Side-chain substitutions in a nanobody designed against a Dyadobacter VapC45 PIN-like domain

The target was the VapC45 PIN like domain-containing protein from Dyadobacter.

Target sequence: MNRIYIDENISPHLASGLHILERPNGDAFEVLSIESVFGRGALDEDWLPKIGKEKGVVITQDLNIHRTRRQRELFEEHHVGVFFLSPPSKTGYQYWEMVEQIIKRWREIKKLSKGNRPFAYRCTSRSTDFERL

Starting nanobody sequence, numbered sequentially: QVQLQESGGGLVQAGGSLRLSCAASGTTFSDNPTGWYRQAPGKERELVASIIYFDRTNYADSVKGRFTISRDNAKNTVYLQMNSLKPEDTAVYYCAVLAPESPGSGKYAYYWGQGTQVTVSS

Predicted starting complex, target first:
């Protein structure tokens, strides 16, 4: 089972929608929300070890340079794969902009998510493809 | 306006059972991530159980096998069945839902009930 987790800075409804869209494919992808599984406000240090044990993948926004740097360190330590979506402003993507970004990149996310852990990829709103960090 | 009302709390002996209910108005549980949280004195509020689309459920490790979250969409009500209660389950229990602030806005907020006290005596 390939588990992709949507980080707290992205709506849990998007995780629900992606999971529903994946069900007819039968390709063993499951989409979850960090917030729904671990609770609102759960610390990265608490849930990353659990996700790392299952070789999970996280999709998150790149909104705060200090959090992003800390996350990269923790992801590497716990062998987690991560996709950073870098919005054009620090206020982040609006709800439907985030939907558009993830949907248009979903095939690439699934392909790259099968790679060896750890990994980190990044894209901006103007990127064609994810770039490995 | 979204309003949540918990009920079913009380005093129970260790090993006993309680069933909490949370009724919603102004939103629906079936469309939105919903959960039960608890807060013991002097502690942070913590997730106990959540239920999302297609009745997918998640539980805190401390309650797995003892607590069951469920939803009755016809009554717009979410439940927490608590079995084999322990003194460490003593807390105020809150239901919560992530729901739109207004239709089509793209903005979502957590809405919380006022809480119901659960006290487990040894």
């Amino acid at each position: 089972m390939n588990r992709i987790y949507i980080d707290e800075n992205i709506s849990p409804h998007l995780a629900s929608g992606l999971h529903i869209l994946e069900r007819p494919n039968g390709d063993a992808f499951e989409v979850l929300s960090i917030e729904s599984v671990f609770g609102r406000g759960a610390l990265d240090e608490d849930w990353l070890p659990k996700i790392g044990k299952e070789k999970g993948v996280v999709i998150t926004q790149d909104l705060n340079i200090h959090r992003t740097r800390r996350q990269r360190e923790l992801f590497e330590e716990h062998h987690v794969g991560v996709f950073f979506l870098s919005p054009p402003s620090k206020t982040g993507y609006q709800y439907w902009e985030m939907v558009e970004q993830i949907i248009k990149r979903w095939r690439e996310i699934k392909k790259l998510s099968k790679g060896n852990r750890p990994f980190a990829y990044r894209c901006t709103s103007r990127s064609t493809d994810f770039e490995r960090l | 306006q979204v309003q949540l009302q918990e009920s079913g709390g009380g005093l129970v002996q260790a090993g006993g059972s309680l069933r909490l209910s949370c009724a919603a108005s102004g939103t629906t549980f079936s469309d939105n991530p919903t959960g039960w949280y608890r807060q013991a004195p002097g502690k942070e509020r913590e997730l106990v159980a959540s239920i999302i689309y297609f009745d997918r459920t998640n539980y805190a490790d401390s309650v797995k096998g003892r607590f069951t979250i469920s939803r009755d969409n016809a009554k717009n009500t979410v439940y927490l069945q608590m079995n084999s209660l322990k003194p460490e389950d003593t807390a105020v229990y809150y239901c919560a839902v992530l729901a739109p602030e207004s239709p089509g806005s793209g903005k979502y907020a957590y809405y919380w009930g006022q809480g119901t006290q659960v006290t487990v005596s040894s």

All structures and outcomes described here were computed predictions, and none was measured by experiment.

The first candidate, Y110F, underperformed the starting design in silico. Tyr110, in CDR3 of the nanobody, had rested against Glu35 and Arg40 of the target, and with phenylalanine in its place the complex could not be modelled with confidence. Since the two side chains differ only by a hydroxyl, that polar group probably mattered beside these charged residues. The starting design remained the incumbent, the best design so far.

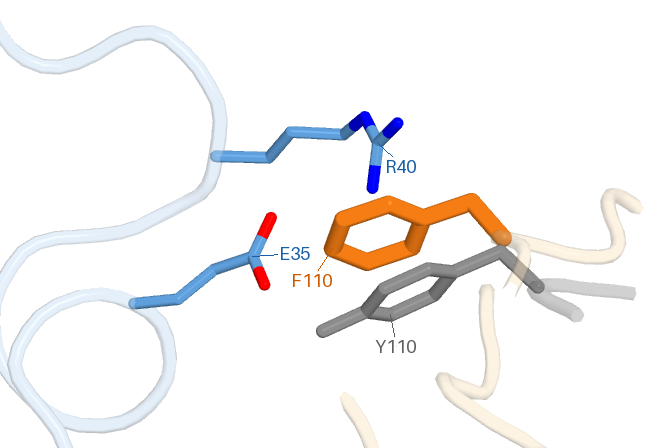
Y110F beside Glu35 and Arg40, with the old side chain in gray, the new one in orange and the target's residues in blue. Only one of the repeated predictions is pictured each time, with dashes for its possible hydrogen bonds; only those that persist from model to model count as bonds in the text.

I52E underperformed by a wide margin in silico and was discarded. Ile52, in CDR2, had only grazed the target's Ser36, and the glutamate variant gave no reliable binding geometry. The loss of so slight a contact hardly explained the result. A likelier cause was the new negative charge, which would be costly to shield from water and might be repelled by the target's nearby Glu35.

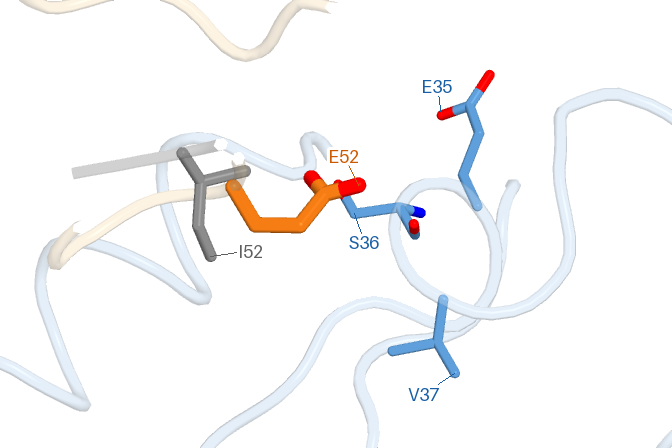
I52E, overlaid on the earlier design's pose, with target residues Glu35, Ser36 and Val37.

R56L also underperformed the incumbent in silico. Arg56 of CDR2 had formed a salt bridge with the target's Glu30, donated a hydrogen bond to the backbone of Val31, and both packed against and hydrogen-bonded to His19. Leucine has neither a charge nor a side-chain donor, which plausibly explained why the variant's placement on the target became uncertain. Arginine was retained.

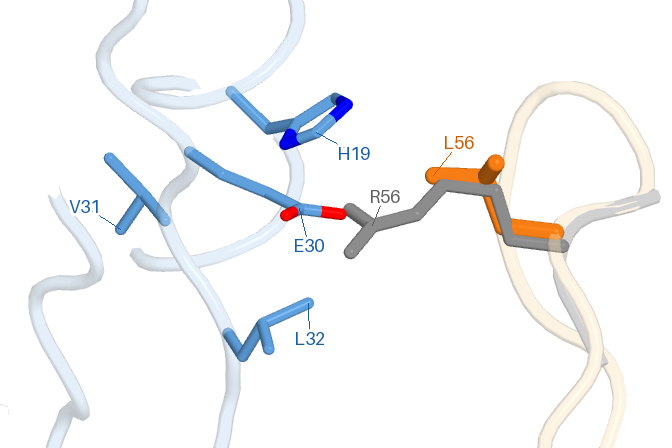
R56L with target residues His19, Glu30, Val31 and Leu32.

With Y110K, the nanobody again underperformed in silico. Lysine replaced the CDR3 ring that had lain against the target's Glu35 and Arg40, and no dependable model of the complex emerged. Although lysine could in principle pair with the glutamate, it would also bring a like charge near the arginine and give up a flat packing surface. Taken with Y110F, this suggested that the site favored ring and hydroxyl together, and Tyr110 stayed.

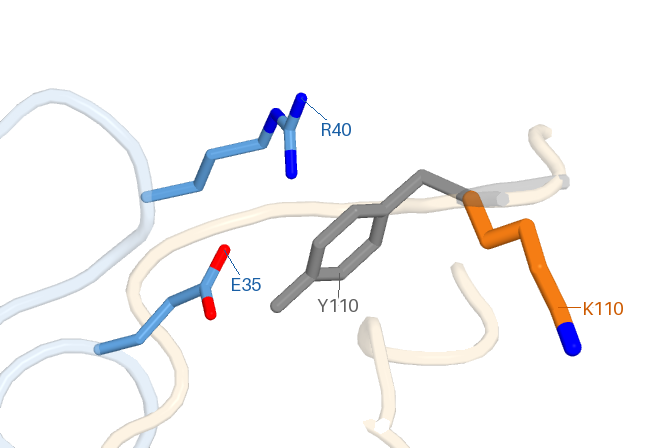
Y110K, superimposed on the earlier design's pose, near Glu35 and Arg40 of the target.

Y108F outperformed the starting design in silico and became the incumbent. Tyr108 of CDR3 had packed against the target's His13 and Tyr95, and Phe108 kept the same partners, so the contacts alone did not account for the gain. The hydroxyl had made no evident hydrogen bond with the target, and removing it may have avoided the cost of partly burying an unpaired polar group.

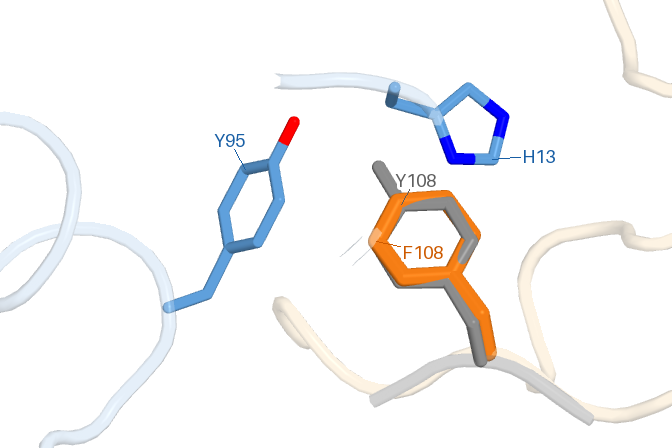
Y108F with His13 and Tyr95 of the target.

R56Y, made on this new background, underperformed in silico and was not kept. In the incumbent, Arg56 still lay against the target's His19 while engaging Glu30 and the Val31 backbone, whereas the tyrosine variant could not be positioned reliably. Tyrosine offers a packing surface and a hydrogen-bond donor but no positive charge. As leucine had fared similarly, the position appeared to depend on the reach and charge of arginine.

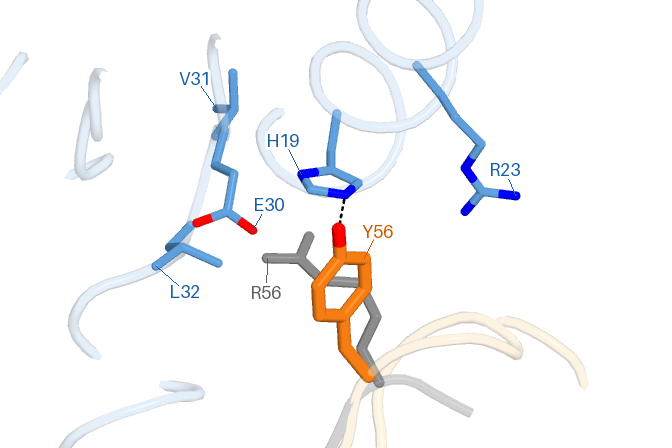
R56Y among target residues His19, Arg23, Glu30, Val31 and Leu32.

N58F strongly outperformed the incumbent in silico and replaced it. Asn58, in CDR2, had packed only on the target's Val37, while Phe58 spread across Leu32, Ser36 and Val37. The leucine, on a strand, and the valine, on a helix, presented a hydrophobic patch that a phenyl ring could presumably cover far better than a small amide. Elsewhere, the nanobody's Tyr53 lost its contact with Ser16, a loss that was evidently tolerated.

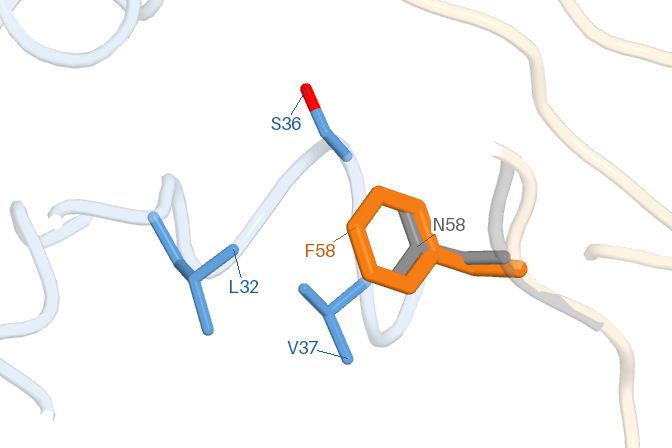
N58F with target residues Leu32, Ser36 and Val37.

The double substitution Y53F/G106D underperformed severely in silico, and neither change was carried forward. Tyr53 of CDR2 had packed on the target's Ile20, and Gly106 of CDR3 had made only marginal contact with Tyr95. The variant yielded no trustworthy arrangement of the two proteins. The missing hydroxyl could have been responsible, as could a charged side chain where glycine had left the loop flexible, but the two effects could not be separated.

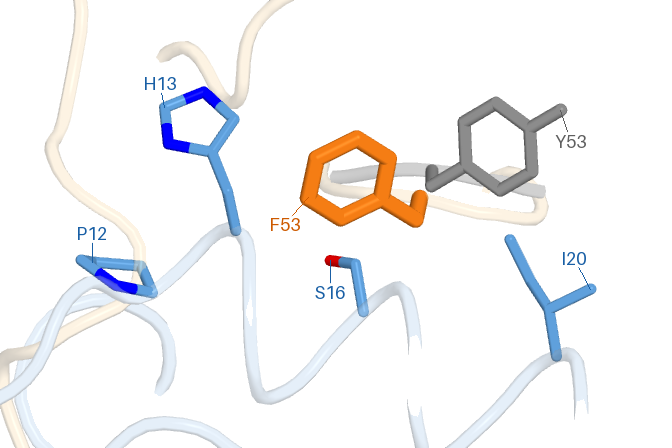
Y53F, laid onto the earlier design's pose, with target residues Pro12, His13, Ser16 and Ile20.

F108H likewise underperformed markedly in silico. The phenyl ring in CDR3 had sat against the target's His13 and Tyr95, and with histidine there the modelled complex was no longer credible. Histidine is aromatic but smaller and considerably more polar. The result fitted the earlier preference for phenylalanine over tyrosine, implying that the site favored a nonpolar ring, and Phe108 was kept.

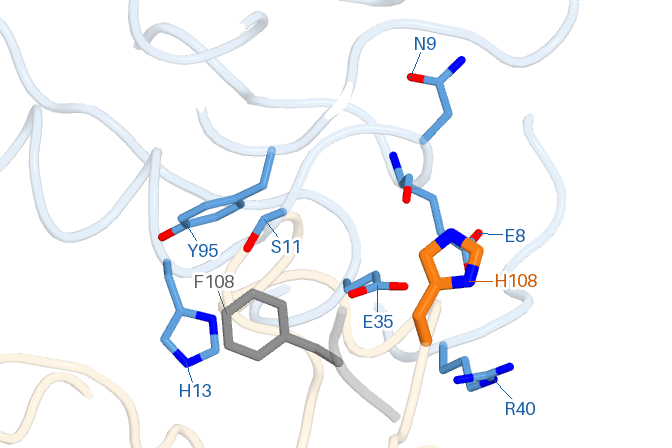
F108H, overlaid on the earlier design's pose, with nearby target residues including Ser11, His13, Glu35, Arg40 and Tyr95.

In silico, F58S/G106I underperformed the incumbent by a large margin and was set aside. It removed the CDR2 ring that had covered the target's Leu32, Ser36 and Val37, and put a branched side chain at the CDR3 glycine that had just reached Tyr95. No well-defined complex was predicted. Uncovering the hydrophobic patch was a plausible cause, given the benefit of N58F, although the isoleucine might also have crowded or stiffened its loop.

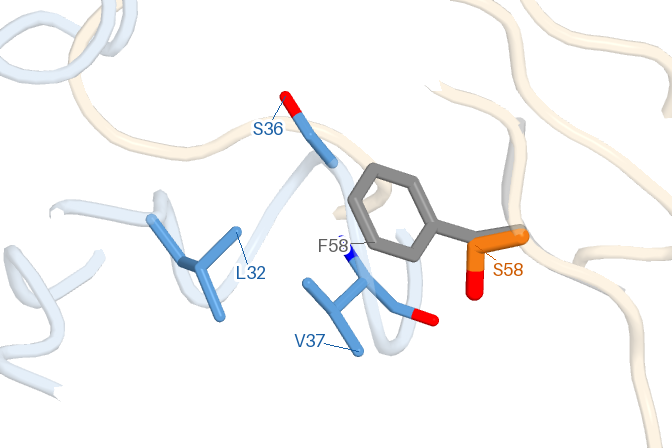
F58S, superimposed on the earlier design's pose, beside target residues Leu32, Ser36 and Val37.

Y53Q/F54L outperformed the incumbent in silico, and both CDR2 substitutions were adopted. Tyr53 had packed on the target's Ile20, whereas Gln53 lay against Ser16 and formed a hydrogen bond with it. Leu54 preserved the contacts that Phe54 had made with Ile20 and Arg23. This helical face therefore did not seem to need aromatic rings, as an amide suited the serine and an aliphatic side chain could cover the isoleucine. Because the changes came together, the gain could not be assigned to either.

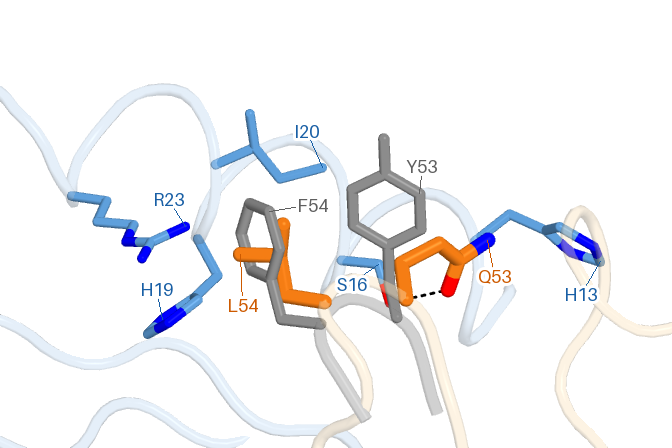
Y53Q/F54L with target residues His13, Ser16, His19, Ile20 and Arg23.

L98P substantially underperformed in silico and was rejected. Leu98 of CDR3 had packed on the target's Pro12 and His13, and proline kept both contacts. The losses appeared in CDR2 instead, where Leu54 came away from Ile20, and Arg56 lost its packing on His19 and its hydrogen bond to the Val31 backbone. Proline restricts the backbone and lacks an amide hydrogen, so it may have altered the base of CDR3 and shifted the way the whole nanobody sat.

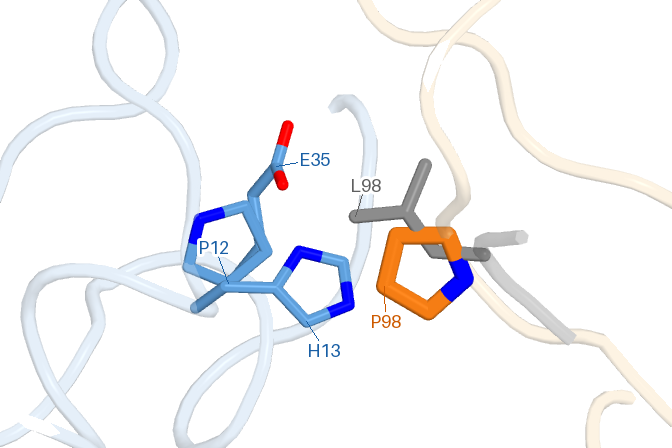
L98P with target residues Pro12, His13 and Glu35.

L98G underperformed in silico as well, though less severely. Where leucine had packed on the target's Pro12 and His13, glycine retained only a faint contact with His13. Pro33, in CDR1 of the nanobody, gained a contact with Pro12, but apparently did not compensate. The position seemed to need a side chain to fill the space against this helix, and the incumbent kept Leu98.

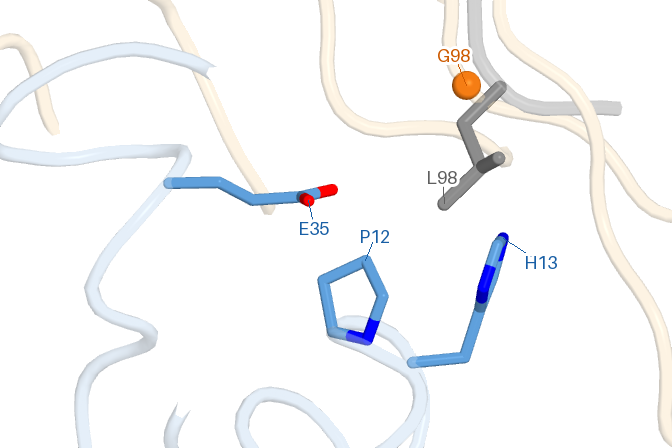
L98G alongside Pro12, His13 and Glu35 of the target.

The candidate F108Q underperformed heavily in silico and was dropped. Glutamine formed hydrogen bonds with the target's Ser11 and His13, but gave up the ring's packing on His13 and Tyr95. Elsewhere, the hydrogen bond from Gln53 to Ser16 disappeared, as did the salt bridge between framework Asp61 and the target's Lys50. New hydrogen bonds thus appeared to be a poor exchange for nonpolar packing here, consistent with the tyrosine and histidine variants.

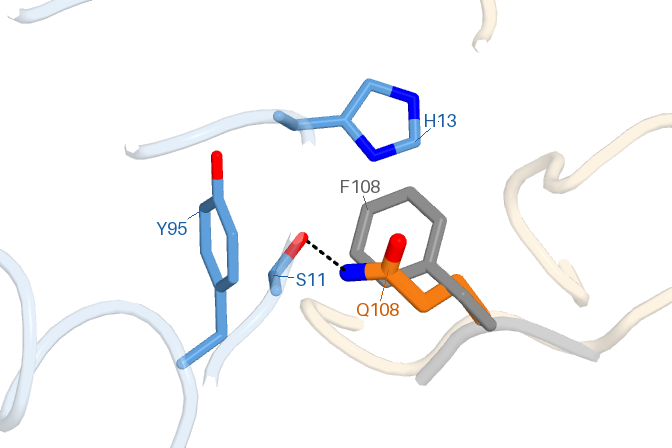
F108Q with target residues Ser11, His13 and Tyr95.

I52V/L98N outperformed the incumbent in silico, and both substitutions were kept. In CDR2, Val52 only brushed the target's Ser16 and Ser36, as isoleucine had done. In CDR3, Asn98 maintained the packing on Pro12 and His13, while adding a hydrogen bond to Glu35 and another from its backbone to His13. The nanobody's Pro33 also came into contact with Pro12. Asparagine is close to leucine in shape and may have filled the same space while satisfying polar neighbours, but its contribution was not isolated from that of the valine.

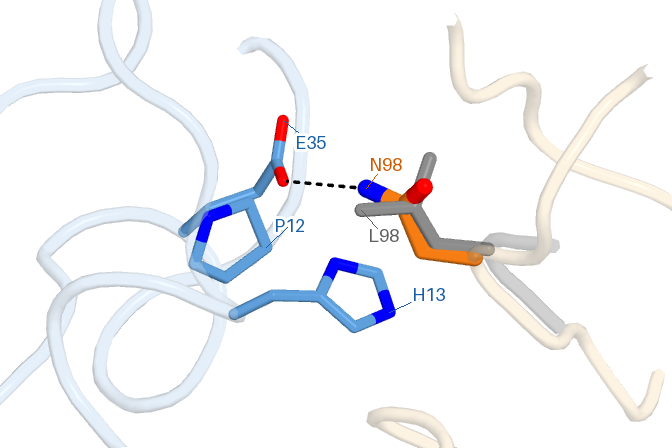
L98N with Pro12, His13 and Glu35 of the target.

This candidate was the best design overall. It carried I52V/Y53Q/F54L/N58F/L98N/Y108F, greatly outperformed the starting design in silico, and had a confidently predicted interface.

Final nanobody sequence: QVQLQESGGGLVQAGGSLRLSCAASGTTFSDNPTGWYRQAPGKERELVASIVQLDRTFYADSVKGRFTISRDNAKNTVYLQMNSLKPEDTAVYYCAVNAPESPGSGKFAYYWGQGTQVTVSS

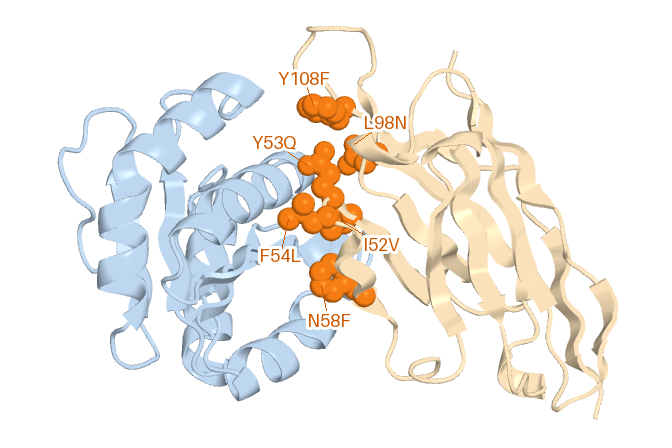
The whole final complex, with the target in pale blue, the nanobody in pale orange and the side chains that differ from the start as orange spheres.

Taken together, the predictions favored nonpolar rings at two nanobody positions: Phe58 over the target's Leu32 and Val37, and Phe108 against His13 and Tyr95. Charged parts of the target called for different chemistry, namely Arg56 to reach Glu30 and the Val31 backbone, and Tyr110, whose ring lay on Glu35 and Arg40 and which hydrogen-bonded to Glu35 in the final model. Medium-sized side chains suited the helical surface from Pro12 to Arg23, with Asn98 at Pro12 and His13, Gln53 packing on Ser16 and Ile20, and Leu54 on Ile20 and Arg23, although each of these arrived as part of a pair. Unvaried nanobody residues completed the modelled interface: Asn32 and Pro33 at His13, Tyr37 and Leu47 along Phe38 to Arg40, Ser50 at the Ser36 backbone, and Asp61 at Lys50.

The predictions disfavored glutamate in place of a small aliphatic residue at position 52, leucine or tyrosine at 56, proline or glycine at 98, polar side chains at 108, and phenylalanine or lysine at 110. They also gave no support to replacing Gly106, though it was changed only alongside other residues. In general, the models favored polar groups that added hydrogen bonds while preserving packing, and penalized those that displaced a well-seated nonpolar ring.